# Designing a minibinder against a PadR family transcriptional regulator

Target, a PadR family transcriptional regulator from Actinomycetota: MTIATRLVLGVLMSDFGAEWYGSQIGKVAGLPSGTVHPILARLERVGWLESSWEDIDPSREGRPARRYYRLTESGGRQAQQALTSARRPQSGFAVMPKEGLS

Starting minibinder: MVRRFERLTDEFERTGGTARAHEALMILFNALYTLWEKLDGRHAALKARIGRALTRFWPVAIPFEREMRRRAAQ

This is the structural model for those sequences.
């Protein structure tokens, strides 16, 4: 799993059930749009994400409908596993064991 | 990028599309949407062209997406 993919998943995991536009994900993850959109496509292809059209009238809103993304139920589970497995243990505070002297 | 998106959208509409073509068009759609949001009055003609292309794609994509959902439910 690339660092960029981890960042995208971190954003999606931060608010379960939330729907995101790709530009929002890129802004929060600190990634350019050229990096984000292929990642979203790959995650959707493997079933971790699903997407749908924004429910607006483009002429009334003065803009095209956006495509928004959300984690699938299985995608949330798999993303959590992947992010947990990729993390380094926080063990830098280990002290010398004194048990050998007693 | 907008010209390629327009041509691929035309082809998608004529052929009924494929999952691969839909994926490619969605990547382009999102990239063009990002550009559309950034363009200002100095590029008004380009912004209008991109906006029309993005708005057109929605109804072109819906029949394919509905069919794929229908097949997945079976």
């Amino acid at each position: 799993m690339t660092i960029a993919t981890r960042l995208v998943l971190g954003v999606l995991m931060s608010d379960f059930g939330a729907e995101w536009y790709g530009s929002q994900i890129g802004k929060v993850a600190g990634l350019p749009s050229g990096t984000v959109h292929p990642i979203l496509a790959r995650l959707e292809r493997v079933g971790w994400l699903e997407s749908s059209w924004e429910d607006i009238d483009p002429s009334r809103e003065g803009r095209p409908a956006r495509r928004y993304y959300r984690l699938t139920e299985s995608g949330g589970r798999q993303a959590q596993q992947a992010l947990t497995s990729a993390r380094r243990p926080q063990s830098g505070f280990a002290v010398m064991p004194k048990e050998g002297l007693s | 990028m907008v010209r390629r998106f327009e041509r691929l959208t035309d082809e998608f509409e004529r052929t009924g599309g494929t999952a691969r073509a839909h994926e490619a068009l969605m990547i382009l759609f999102n990239a063009l949407y990002t550009l559309w949001e950034k363009l200002d009055g100095r590029h008004a003609a380009l912004k209008a062209r991109i906006g029309r292309a993005l708005t057109r794609f929605w109804p072109v994509a819906i029949p394919f997406e509905r069919e794929m959902r229908r097949r997945a439910a079976q």

All structures and binding changes here are computed predictions, unconfirmed by measurement.

## Step 1: A73->R

If A73->R is applied to the starting binder, predicted binding stays about flat. The position lies at the end of helix 3, where neither alanine nor arginine keeps hold of the target. Elsewhere, binder I27 meets target H37, to no evident benefit. The starting design remains the current lead.

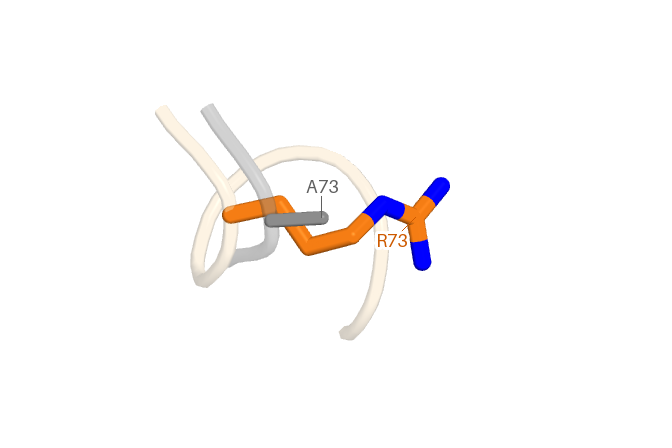
Close-up of A73->R, with the old side chain gray and the new one orange; target residues, otherwise blue, are too distant to appear. Dashes in these pictures mark polar contacts in a single prediction; the text counts only contacts that most of the models share.

## Step 2: M26->D

The prediction for M26->D is essentially no change in binding. On helix 2, methionine lies against target W53 and R67. Aspartate gives up that packing for a salt bridge to R67 and a hydrogen bond to target Y69. The polar gains seem to offset the lost nonpolar contact, and M26 stays.

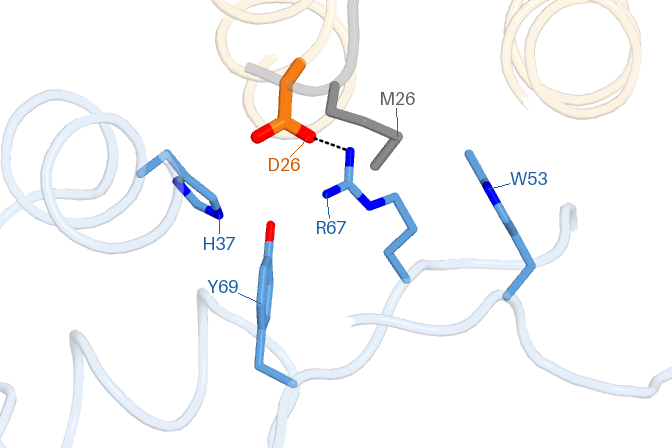
M26->D with target H37, W53, R67 and Y69.

## Step 3: W58->R

Swap in W58->R and the design ends up a far stronger binder in the model. The helix 3 tryptophan rests against target W53, P58 and A65. Arginine lets go of P58, keeps W53 and A65, and hydrogen-bonds to the backbone of target E54 and I56. Its long stem can still pack while its guanidinium addresses the loop's carbonyls, which probably explains the gain. This becomes the current lead.

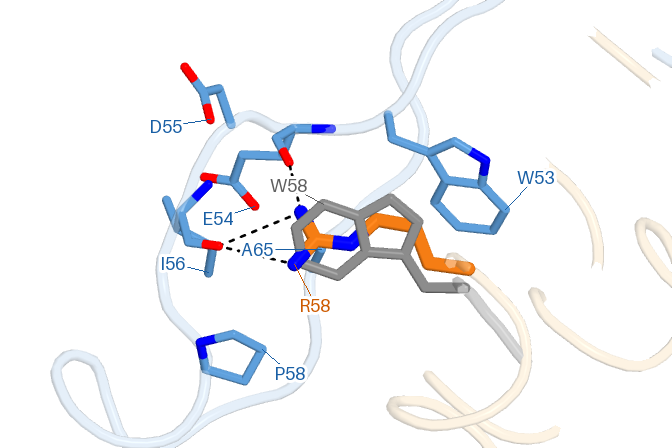
W58->R with target W53, E54, I56, P58 and A65.

## Step 4: A21->Q

The A21->Q variant is expected to bind about as well as the current lead. Neither side chain makes a lasting contact with the target, so the added amide has no partner there. The swap is not kept.

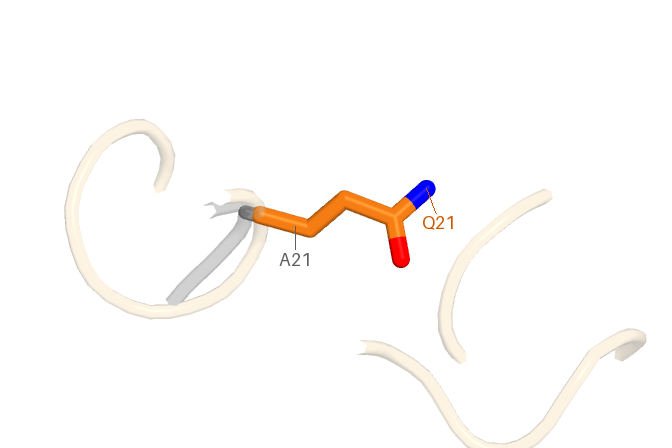
A21->Q, with no target residue near enough to draw.

## Step 5: Y33->P/F57->V

Introduced together, Y33->P/F57->V is a large setback for predicted binding. Binder Y33 lies along target P64 and R66 and hydrogen-bonds to the P64 backbone. Proline does none of this and, lacking an amide hydrogen, may also distort helix 2. On helix 3, the smaller valine still reaches target W53, while binder I27 loses target A41. I suspect the proline, though the swaps are not separated. Both are dropped.

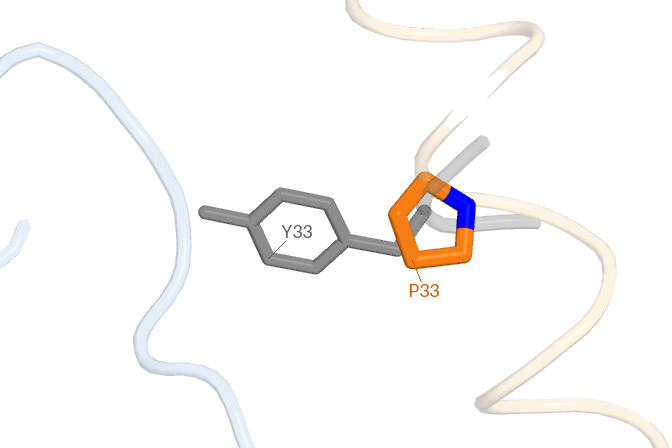
Y33->P, with the old binder superimposed on the new pose.

## Step 6: I27->R/Y33->R

With I27->R/Y33->R applied, computed binding goes down. Binder I27 touches target A41, whereas arginine there finds no stable partner. Binder R33 hydrogen-bonds to the backbone of target P64 and A65, but brings positive charge close to target R63 and R66. The binder also loses the N30 hydrogen bond to target Y69 and the E37 salt bridge to R66. Repulsion and lost packing could both contribute, and the current lead stands.

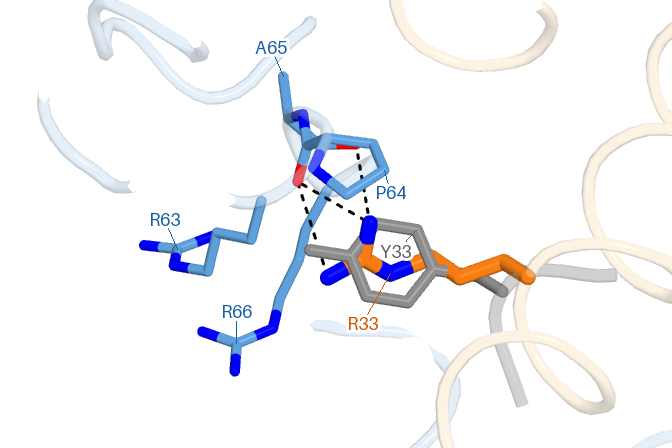
Y33->R with target R63, P64, A65 and R66.

## Step 7: F29->Y/N30->Y

For F29->Y/N30->Y, the predicted result is a loss in binding. Binder Y29 preserves the ring contact with target W53 and adds a hydrogen bond to the target A65 backbone. Next along helix 2, Y30 still meets target H37 and reaches G22, but forfeits asparagine's hydrogen bond to target Y69. Binder I27 also leaves target A41. The bulk at position 30 may be a poor fit, although either swap could be responsible. Neither is kept.

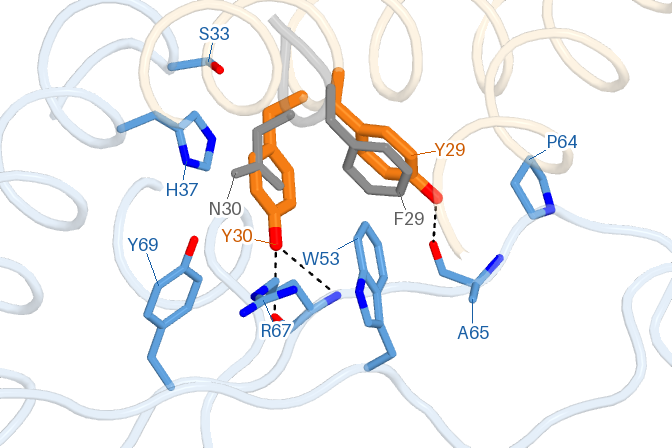
F29->Y/N30->Y with target residues including H37, W53, A65 and Y69.

## Step 8: W36->D

Put in W36->D and the design is predicted to bind much like the current lead. The helix 2 tryptophan leans on target R63 and P64, while aspartate makes no persistent contact. Binder Y33 picks up a hydrogen bond to R63, so either that compensates or the tryptophan contributes little. W36 stays.

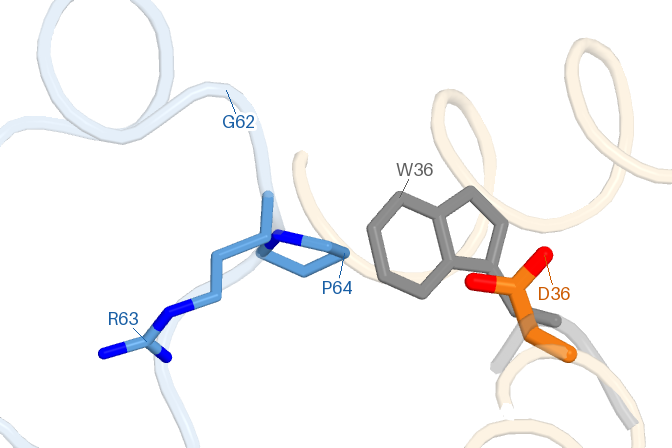
W36->D with target G62, R63 and P64.

## Step 9: T34->D/I62->M

The T34->D/I62->M variant is expected to bind more tightly than the current lead. On helix 2, threonine only grazes target S33, whereas aspartate hydrogen-bonds to target H37. On helix 3, methionine takes over isoleucine's contact with target W53. Binder E23 and I27 also settle against target R45 and H37, respectively. The carboxylate pairing with histidine is an attractive explanation, but methionine may share the credit. Both swaps join R58 in the current lead.

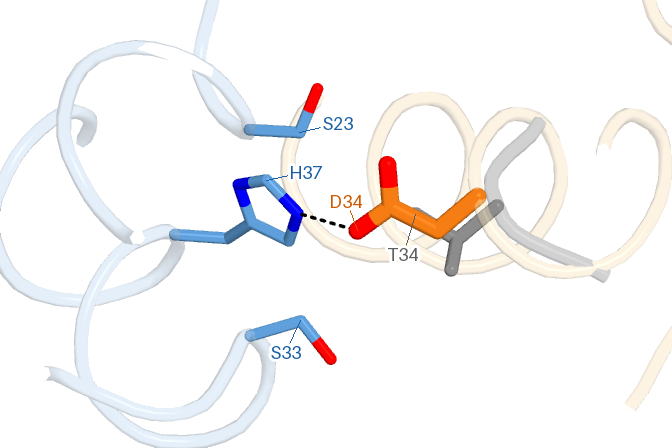
T34->D with target S23, S33 and H37.

## Step 10: L54->Y/R58->K

In this binder, L54->Y/R58->K is a major setback for modelled binding. Tyrosine meets target P64 as leucine does. Lysine keeps the positive charge and the contact with target W53, but loses target A65 and the backbone hydrogen bonds to E54 and I56. Nearby on helix 3, T55 parts from target P58. This suggests that charge alone cannot replace the guanidinium, with the caveat that the tyrosine may also hurt. The pair is discarded.

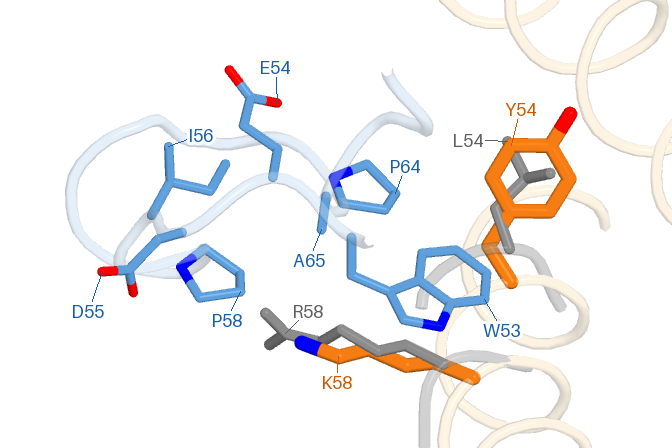
L54->Y/R58->K with target W53, E54, I56, P58, P64 and A65.

## Step 11: F57->L/E65->K

If F57->L/E65->K is applied to helix 3, predicted binding falls sharply. Leucine still touches target W53. Binder E65, however, hydrogen-bonds to W53 and forms a salt bridge with target R67, and lysine surrenders both while placing a like charge beside R67. It finds target E44 and the S51 backbone instead, but binder M26 loses W53, and binder R58 loses target I56 and A65. Charge reversal is the likelier cause, though it is not tested alone. The current lead is unchanged.

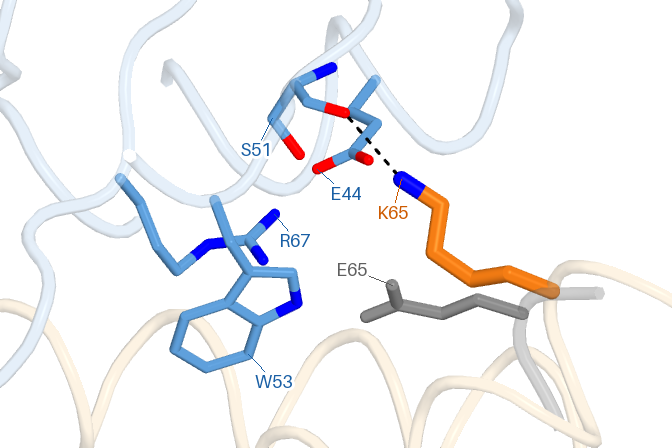
E65->K with target E44, S51, W53 and R67.

## Step 12: D34->L

The computed verdict on D34->L is a large loss in binding. Leucine touches target S23 but cannot make aspartate's hydrogen bond to target H37. Binder N30 now bonds to that histidine, while binder E23 and I27 lose their packing against target R45 and A41, respectively. As a lone swap, this points to position 34 itself, which apparently prefers a small polar group among the serines and histidine. D34 is retained.

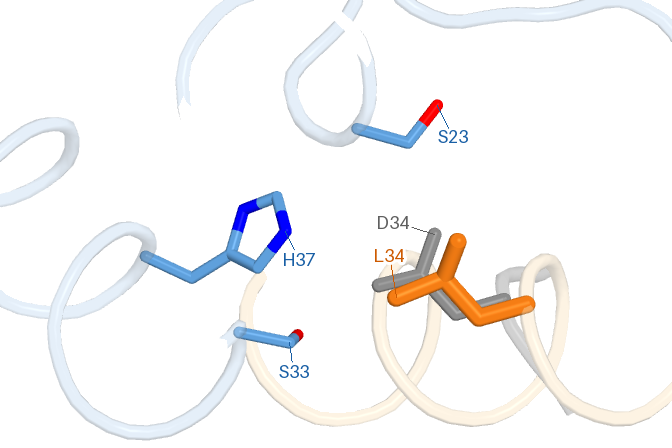
D34->L with target S23, S33 and H37.

## Step 13: E23->D/I27->L

Swap in E23->D/I27->L and the model gives a weaker binder. The shorter aspartate keeps the salt bridge to target R45 but no longer nestles against A41 and R45. Leucine holds target H37 and P38 but misses A41, and binder D34 shifts its hydrogen bond from H37 to target S33. Both helix 2 swaps conserve chemistry, so reach and shape seem to matter along this target helix. Neither is carried forward.

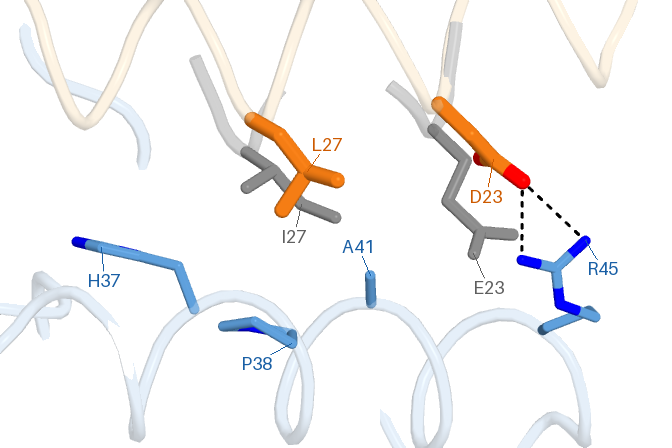
E23->D/I27->L with target H37, P38, A41 and R45.

## Step 14: A61->Y/M62->E

The A61->Y/M62->E variant is predicted to bind far less tightly than the current lead. Despite its size, tyrosine only brushes target W53 and R67. Glutamate still lies against W53, but puts a charge where methionine offers a nonpolar surface. Binder R58 loses its bond to the target E54 backbone, and binder R69 ends up near the like charge of target R67. Either the cost of desolvating glutamate or the added bulk could unsettle helix 3. Both swaps are dropped.

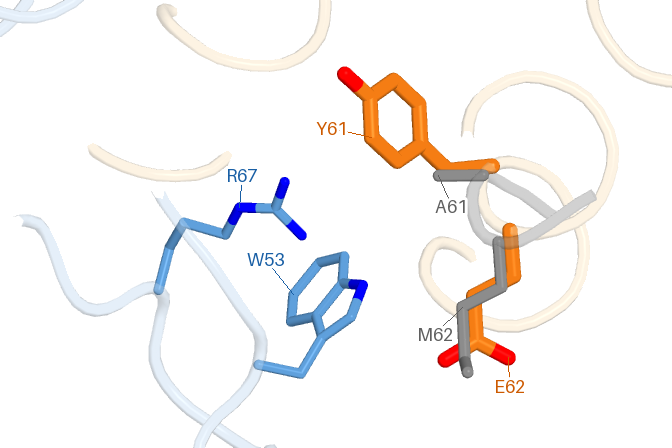
A61->Y/M62->E with target W53 and R67.

## Step 15: E23->Q/M26->V

Introduced into helix 2, E23->Q/M26->V is a setback for predicted binding. Glutamine stays against target A41 but, being neutral, loses the salt bridge to target R45. Valine keeps target R67 and falls short of W53. Since M26->D also gives up W53 without penalty, I lean toward the missing salt bridge as the cause, although valine lacks aspartate's compensating polar contacts. The current lead holds.

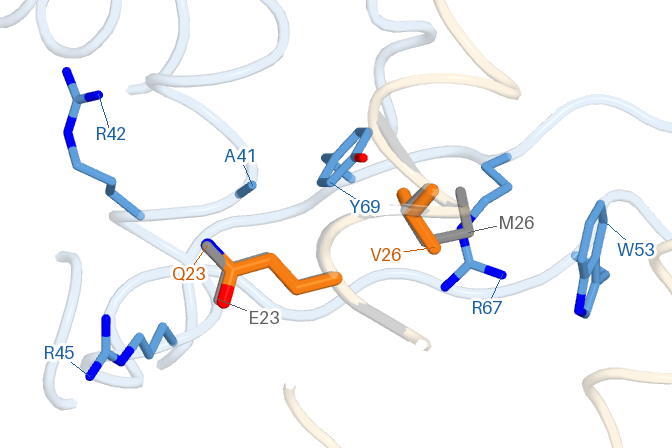
E23->Q/M26->V with target residues including A41, R45, W53 and R67.

## Step 16: M62->Y

With M62->Y applied, binding is expected to stay about level. Tyrosine sits against target W53 as methionine does, and a backbone hydrogen bond appears between binder N30 and target H37. The site seems to accept either a ring or a flexible nonpolar chain. M62 stays.

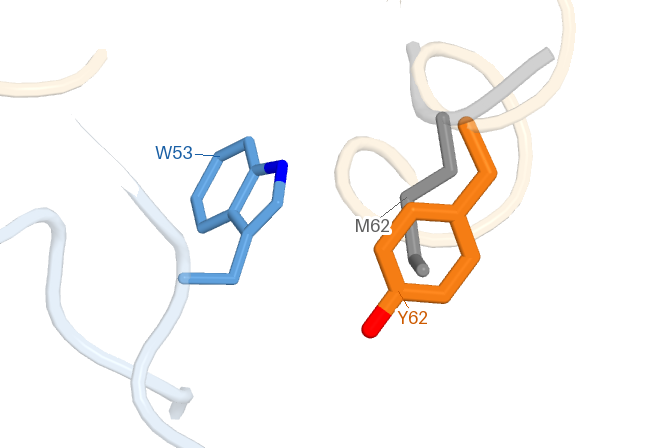
M62->Y with target W53.

## What this target wants from a binder

The best design comes from step 9, carries T34->D/W58->R/I62->M, and is predicted to bind far better than the start, with a confidently modelled interface.

Final sequence: MVRRFERLTDEFERTGGTARAHEALMILFNALYDLWEKLDGRHAALKARIGRALTRFRPVAMPFEREMRRRAAQ

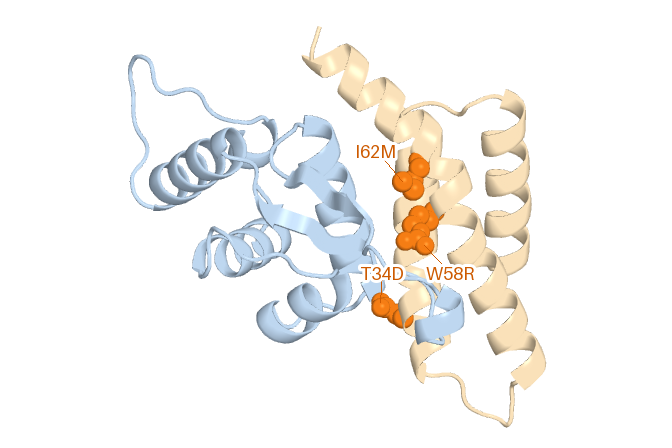
The final complex, with the target pale blue, the binder pale orange and side chains that differ from the start as orange spheres.

The predictions favor a binder whose helices 2 and 3 surround target W53 with nonpolar side chains, here M26, F29, F57 and M62, and flank that patch with well-placed polar groups. The clearest preference is for arginine at binder position 58, which combines packing with hydrogen bonds to the target's loop backbone. Aspartate at binder position 34, facing target H37, is strongly favored over leucine.

The evidence from paired swaps is less direct. It favors glutamates at binder positions 23 and 65, opposite target R45 and R67, along with binder I27 against target A41, binder N30 bonded to target Y69, and binder Y33 along target P64 and R66.

The models tolerate aspartate at binder position 26 or 36 and tyrosine at 62, and gain nothing from the swaps at 21 and 73, away from the interface. Allowing for the ambiguity of paired swaps, they argue against positive charge at binder positions 33 and 65 near the target's arginines, proline within helix 2, bulk at 30, lysine at 58 and an acid at 62.